Interviewer: The target is a SpoVT-AbrB domain-containing protein, with this sequence: MPFEKYVPVKPRKPAEATVRKTGTISIPRHFLADHDLANAAFVTLHFDKDRKLVGLKPTSDPREEGAAKLAHRQRSSSVVARSFFDYFRVPLAATRHCPLSFDAAEGMLVIALGDIRRRPGRRRSRA

The starting minibinder is: SRLRRRMKRLLSRVDPDDAEMLIEIVEDFLRKKGRPVSSYSPEELDRGLASDSDVAEQYRTLMAFYPPEIRRALRRVRRQ

Predicted structure:
Amino acid sequence: MPFEKYVPVKPRKPAEATVRKTGTISIPRHFLADHDLANAAFVTLHFDKDRKLVGLKPTSDPREEGAAKLAHRQRSSSVVARSFFDYFRVPLAATRHCPLSFDAAEGMLVIALGDIRRRPGRRRSRA
Amino acid sequence: SRLRRRMKRLLSRVDPDDAEMLIEIVEDFLRKKGRPVSSYSPEELDRGLASDSDVAEQYRTLMAFYPPEIRRALRRVRRQ
Repeated sequence: MPFEKYVPVKPRKPAEATVRKTGTISIPRHFLADHDLANAAFVTLHFDKDRKLVGLKPTSDPREEGAAKLAHRQRSSSVVARSFFDYFRVPLAATRHCPLSFDAAEGMLVIALGDIRRRPGRRRSRA
Repeated sequence: SRLRRRMKRLLSRVDPDDAEMLIEIVEDFLRKKGRPVSSYSPEELDRGLASDSDVAEQYRTLMAFYPPEIRRALRRVRRQ
């Protein structure tokens, strides 16, 4: 009987943004590098309430209305977004690890918040 | 690193994700300044972090959420 070699597709770890209860959003440095954003200094903040998405759009104009500093650190980069979340009434009861993608058509990082009208379900672990 | 381990212990009552953020901020600050943490008074460290153009906004955000925990950590981290 022939043996078939199992070669697992190593799942690429899903990229995640951290949406902190303090209102700071953190993005892994490697994700920014993968999309040629390692040196982006500013972003604008966008919200799609129907899909519950946060968009971070790099801007080359630091004086653009709504431009927020994207602070680059050794392991992650981050933007302070507390007023943004307050404006759109997004609850920040706990720090969340949210799916992160890049929308090439819109030119923005996209963070999926999920159901923002409910607390996380029972047995959801925070680590 | 010894600084990271000390900070984790000192921030044990802080949400782990927020504690990690503060540790990164302090490490970045000290690396840029080129001075050991022991050479700072707690007040110098607080002022430095709160006014540094790269970390100040996020440091102030964390301080607003965890004032006594962060103040205690800054007082004690320099001891070793």

Designer: All structures and binding outcomes here are computed predictions, not assay results.

Interviewer: What does A64R do to affinity for the target?

Designer: It leaves predicted affinity about the same, so the starting design stays. Ala64, on the binder's fourth helix, has no steady contact with the target. Arginine there puts a positive charge near the target's Arg82, a potentially repulsive pairing that carries no evident cost.

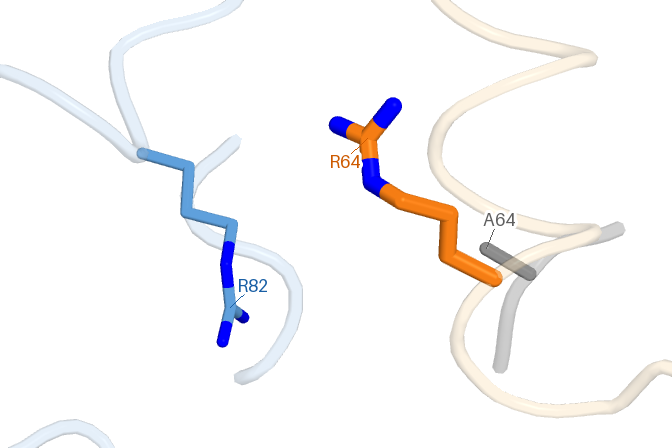
A64R near the target's Arg82, with the old side chain gray, the new one orange and target residues blue. In every panel, a dashed line is a polar contact in that particular model; the text counts only contacts that most of the models share.

Interviewer: What's the binding verdict on D17E with E24Q?

Designer: No real change is predicted, and neither swap is kept. Both lie on the binder's second helix. Asp17 makes a backbone hydrogen bond with the target's Arg20 and rests against its Thr95. Glu17 keeps that bond and trades Thr95 for a hydrogen bond to the target's His97. Binder position 24 only grazes the target, before and after.

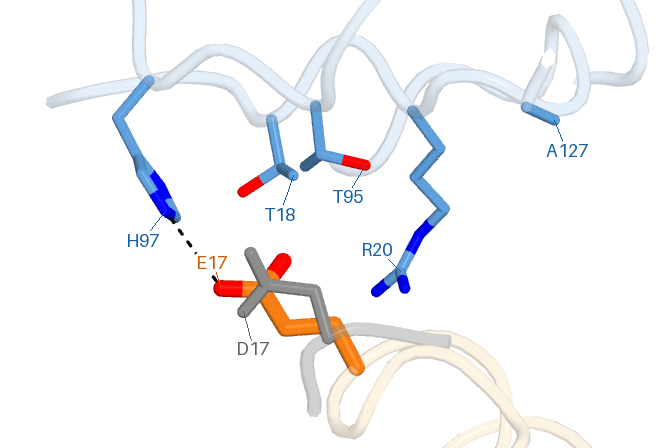
D17E with the target's Arg20, Thr95 and His97.

Interviewer: If a mutant with D17T and F65Q were built, would it beat the starting design?

Designer: Probably not; it is predicted to fall short. The binder's Asp17 touches the target's Arg20 and Thr95, while Phe65, on the binder's fourth helix, lies against the target's Lys21 and Thr22. The mutant cannot be placed reliably, so its contacts are unknown, and either swap could be responsible.

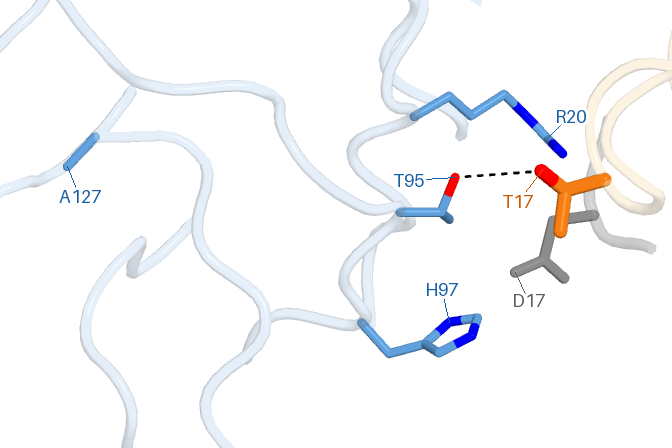
D17T with the target's Arg20, Thr95 and His97.

Interviewer: Is F65R alone predicted to make the better binder?

Designer: No, it is predicted worse, with no dependable binding geometry. My inference is that the phenyl ring offers the target's Lys21 and Thr22 a useful nonpolar surface, whereas arginine would bring a positive charge close to that lysine.

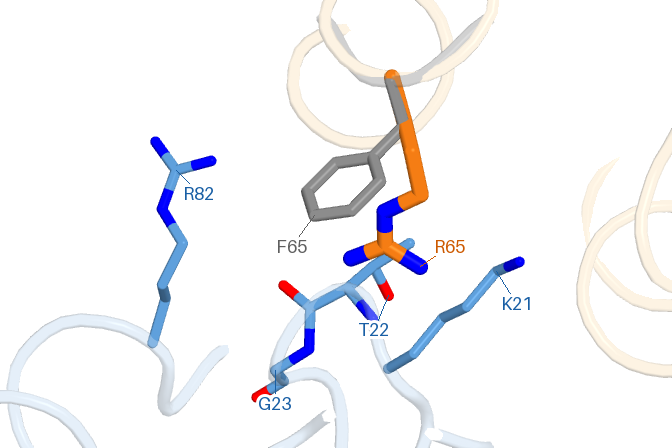
F65R laid onto the earlier design's pose, with the target's Lys21, Thr22 and Arg82.

Interviewer: Does binding get worse or better with Q58Y?

Designer: Neither, by the predictions, so Gln58 stays. From the binder's fourth helix, it touches the target's Val80. The larger tyrosine also reaches the target's Thr24, Ala71, Ser78 and Val79, and hydrogen-bonds to the Ser78 backbone. The broader contact brings no clear advantage.

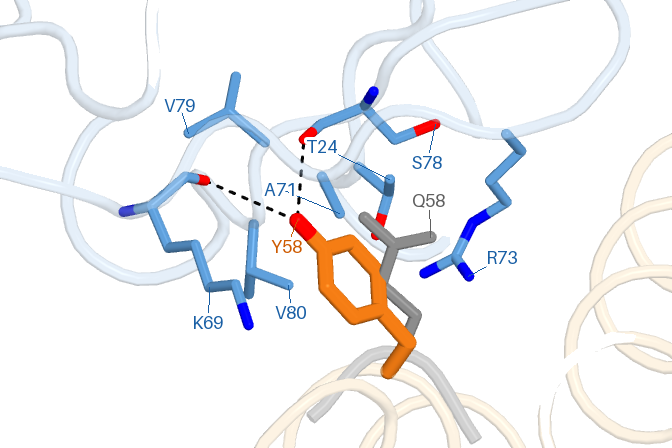
Q58Y among the target's Thr24, Ala71, Ser78, Val79 and Val80.

Interviewer: Does E57D reduce the binder's affinity?

Designer: No, computed affinity is about unchanged, and the swap is not kept. Glu57, on the binder's fourth helix, leans on the target's Val80, which the shorter aspartate hardly reaches. Loosening that contact seems tolerable.

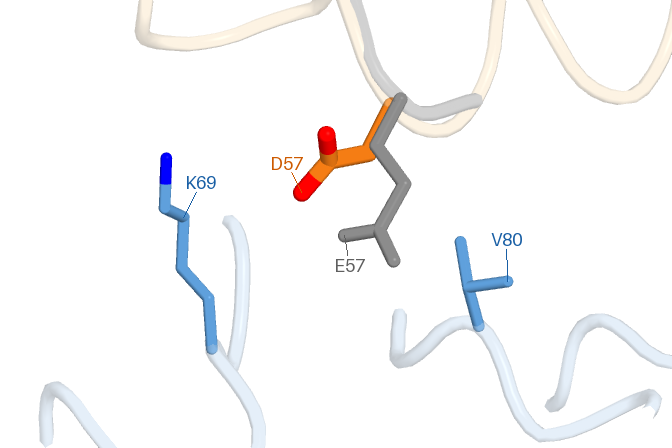
E57D with the target's Lys69 and Val80.

Interviewer: What do M21L and Q58H together do to affinity?

Designer: They raise predicted affinity, making this the best design so far. Leu21, on the binder's second helix, sits against the target's Arg20 and Thr24, just as methionine does. The binder's His58 retains the contact with the target's Val80, settles against its Ser78, and hydrogen-bonds to that serine's side chain and backbone. Histidine's compact ring can donate and accept hydrogen bonds, which may suit this spot, though the gain belongs to the pair.

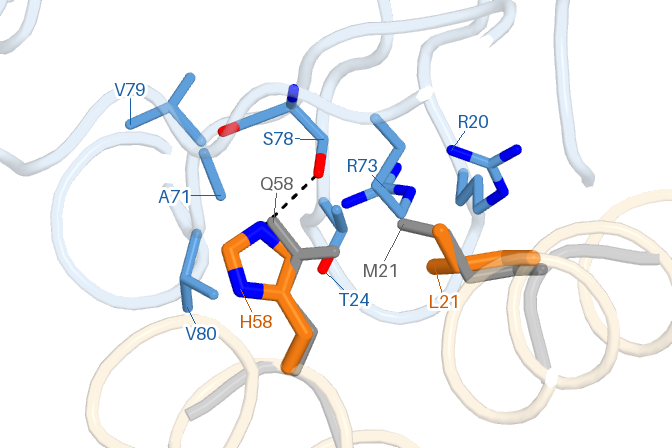
Q58H and M21L with the target's Arg20, Thr24, Ser78 and Val80.

Interviewer: What's the verdict on adding L21E and A64R?

Designer: Unfavorable: weaker predicted binding, with no trustworthy placement on the target. The binder's Ala64 has no lasting contact, and A64R alone is neutral in the starting design, so suspicion falls on L21E. Glutamate might look like a partner for the target's Arg20, but leucine's nonpolar packing there may matter more.

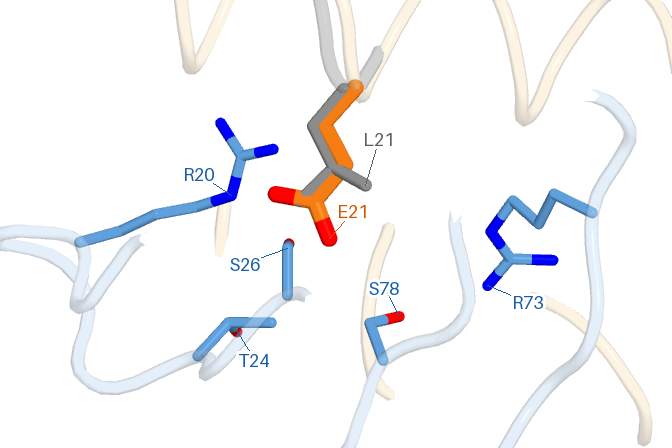
L21E with the target's Arg20 and Thr24.

Interviewer: Would a mutant with I25Y and H58I beat the best design so far?

Designer: No, it is expected to fall far short, and its position on the target is uncertain. Ile25, on the binder's second helix, touches the target's Arg73, where tyrosine may be too bulky. Isoleucine at 58 cannot make histidine's side-chain hydrogen bonds to the target's Ser78. Either change could hurt.

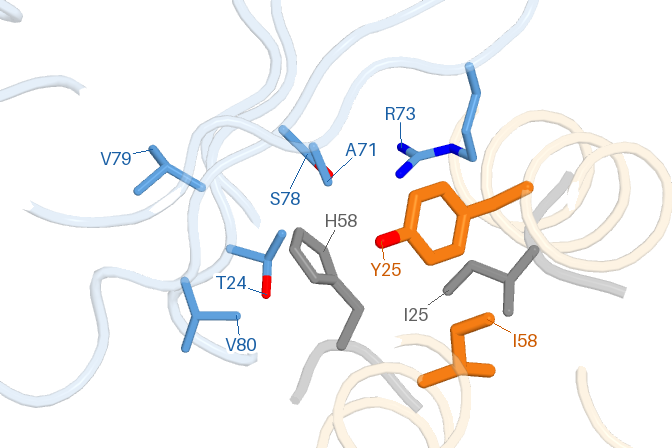
H58I and I25Y laid onto the earlier design's pose, with the target's Arg73, Ser78 and Val80.

Interviewer: Is the E57Y mutant predicted to be the better binder?

Designer: No, predicted worse. Glutamate and tyrosine both lie against the target's Val80, so the contacts don't explain the drop.

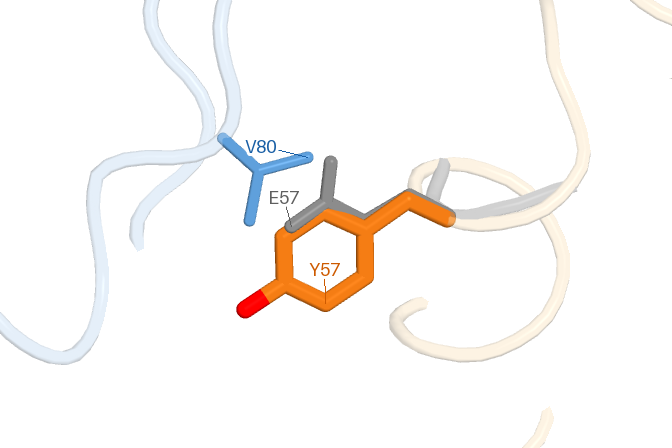
E57Y beside the target's Val80.

Interviewer: Does binding get worse or better with D28S and F65H?

Designer: Worse, as modelled. Asp28, on the binder's second helix, touches the target's Arg73, and serine loses that contact. The binder's Phe65 here spans the target's Lys21, Thr22 and Arg82, while the smaller, more polar histidine keeps only Thr22. Packing thins at both sites, so I can't single out either swap.

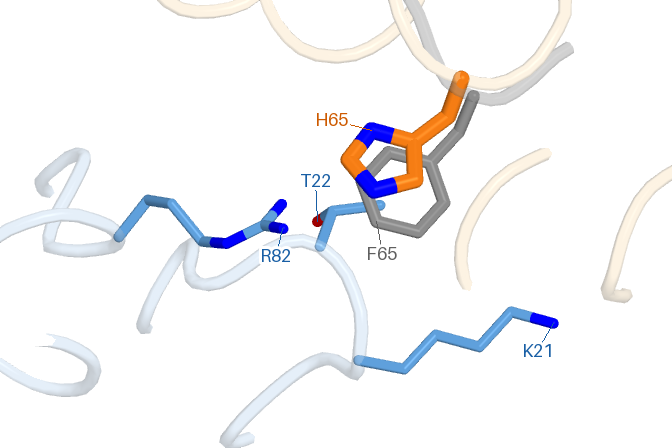
F65H with the target's Lys21, Thr22 and Arg82.

Interviewer: Do L21M and E24D reduce affinity?

Designer: Yes, predicted affinity falls, and no reliable complex emerges. In the best design so far, Glu24 forms a salt bridge with the target's Arg73 and a hydrogen bond with its Ser76. Aspartate has the same charge but may lack the reach. Restoring methionine beside the target's Arg20 and Thr24 could also contribute.

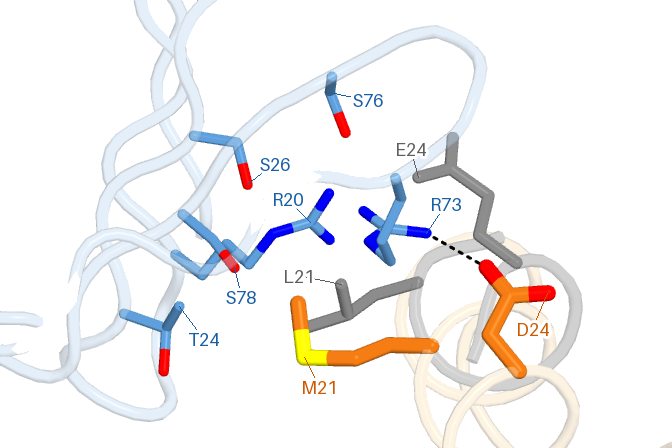
L21M and E24D with the target's Arg20, Thr24, Arg73 and Ser76.

Interviewer: What does A64R alone do to affinity in this background?

Designer: Again it leaves predicted affinity about level, so alanine stays. As before, a binder residue with no steady contact becomes a positive charge near the target's Arg82.

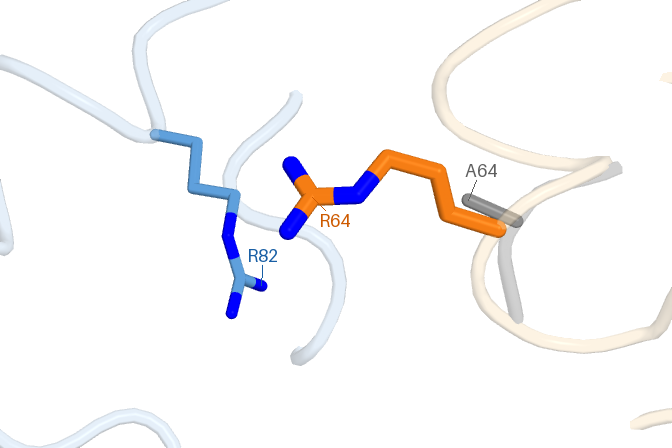
A64R beside the target's Arg82.

Interviewer: What's the binding verdict on H58Y?

Designer: Unfavorable: much weaker predicted binding, so histidine stays. The binder's His58 hydrogen-bonds twice to the target's Ser78 and touches its Val80, whereas the tyrosine mutant has no dependable placement. Tyrosine is on a par with glutamine in the starting design, so it can fit here in some settings. I infer that, with Leu21 present, the smaller histidine ring meets the serine in a way tyrosine cannot reproduce.

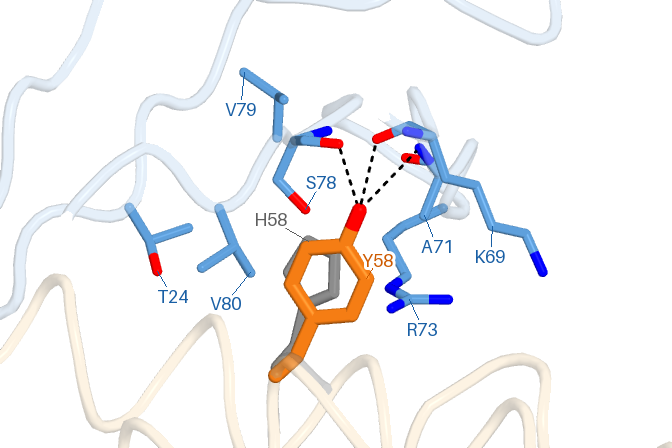
H58Y with the target's Thr24, Ala71, Ser78, Val79 and Val80.

Interviewer: If a mutant with S12R and P42G were built, would it beat the best design so far?

Designer: Most likely, yes. Predicted binding is stronger, and both swaps are carried forward. Position 12 is in a binder loop and position 42 is in its third helix. Neither steadily touches the target before or after, so the contacts offer no explanation. An indirect effect on the binder's shape is possible, but that is a guess.

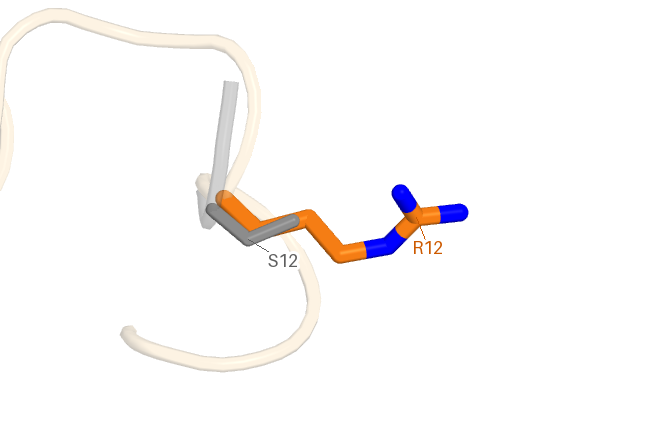
S12R, with no target residue close enough to be drawn.

Interviewer: Is the mutant with L21H and F65I predicted to be the better binder?

Designer: No, predicted worse, so neither swap is kept. The binder's His21 still meets the target's Arg20 and Thr24, and Ile65 the target's Lys21 and Thr22, but contacts shift elsewhere. The target's Arg73 loses its salt bridge to the binder's Glu24 and its packing with Ile25, gaining a salt bridge to the binder's Asp28 and a backbone hydrogen bond with Asp54. The binder's His58 picks up the target's Val79 but loses its bond to the Ser78 backbone. That rearrangement may be the cost, and either swap could cause it.

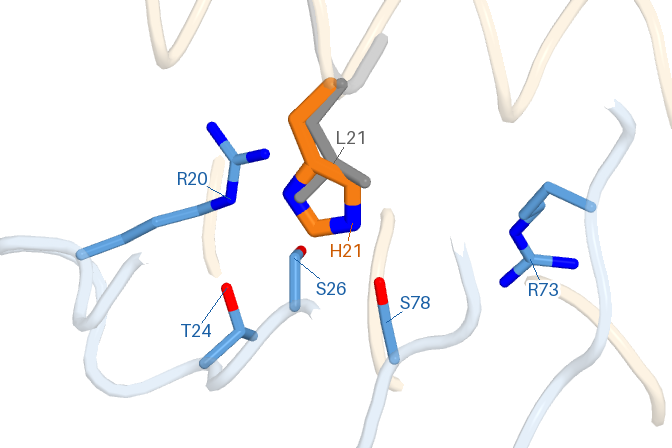
L21H with the target's Arg20, Thr24, Arg73 and Ser78.

Interviewer: Does binding get worse or better with D17Q and E24D?

Designer: Far worse, by the predictions, and the mutant's placement is too uncertain to read contacts from. D17Q removes a negative charge beside the target's Arg20 and Thr95, while E24D shortens the side chain that reaches its Arg73 and Ser76. Both mutants containing E24D lose ground, which hints that length matters there, but each has a second swap that could be responsible.

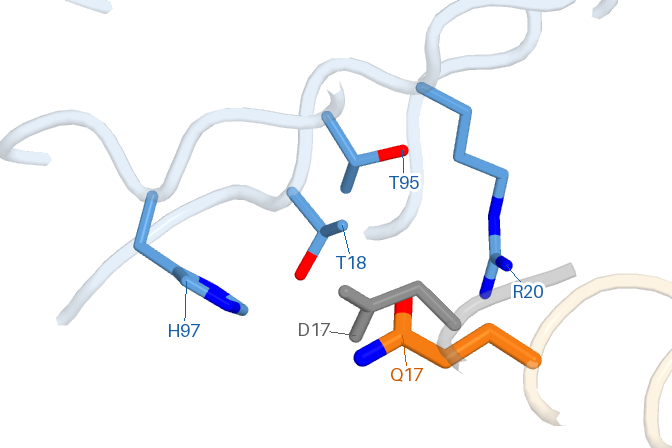
D17Q with the target's Thr18, Arg20, Thr95 and His97.

Interviewer: Does V55Y reduce the binder's affinity?

Designer: No, it raises predicted affinity greatly, and the swap is kept. Val55, in a binder loop, makes no lasting contact with the target. Tyrosine reaches across to lie against the target's Ala71 and Arg73. An aromatic ring pairs well with both a methyl group and arginine's flat, charged end, which plausibly accounts for the gain. Elsewhere, the binder's Asp18 gains a hydrogen bond to the target's Thr22, and the binder's Glu24 now also nestles against Arg73.

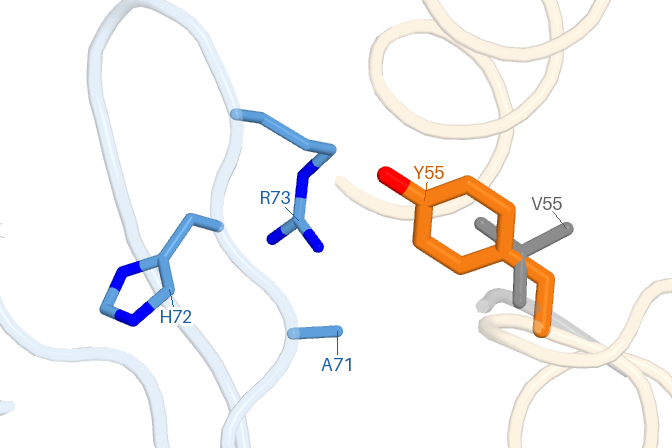
V55Y with the target's Ala71, His72 and Arg73.

Interviewer: Which design is best overall?

Designer: The one carrying S12R, M21L, P42G, V55Y and Q58H. It is predicted to bind far better than the starting design, and its interface is modelled with confidence. Its sequence is: SRLRRRMKRLLRRVDPDDAELLIEIVEDFLRKKGRPVSSYSGEELDRGLASDSDYAEHYRTLMAFYPPEIRRALRRVRRQ

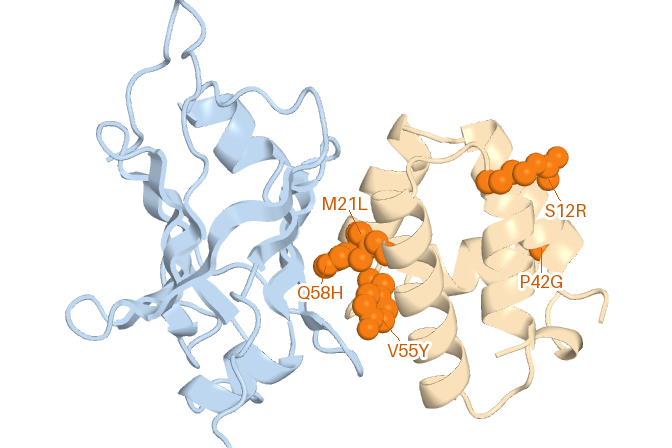
The whole final complex, with the target pale blue, the binder pale orange and the side chains that differ from the start as orange spheres.

Interviewer: What does this target want from a binder?

Designer: The predictions favor an interface built from the binder's second and fourth helices and the loop leading into the fourth. The clearest preferences are tyrosine at 55, covering the target's Ala71 and Arg73, and histidine at 58, hydrogen-bonding to its Ser78 beside Val80. They also favor nonpolar packing from leucine at 21, against the target's Arg20 and Thr24, and from phenylalanine at 65, against its Lys21, Thr22 and Arg82.

Acidic binder residues complement this positively charged surface. Glu24 forms a salt bridge with the target's Arg73, Asp28 lies against the same arginine, Asp54 pairs with the target's Lys69, and Asp17 sits by its Arg20. The evidence for 17, 24 and 28 comes from paired swaps, and 54 is never varied.

The predictions argue against replacing His58 with tyrosine, or putting arginine at 65 or tyrosine at 57. More tentatively, they disfavor polar residues at 21 and 65, a shorter acid at 24, and losing the charge at 17. Extra contacts alone do not ensure stronger predicted binding, and swaps away from the interface can matter too.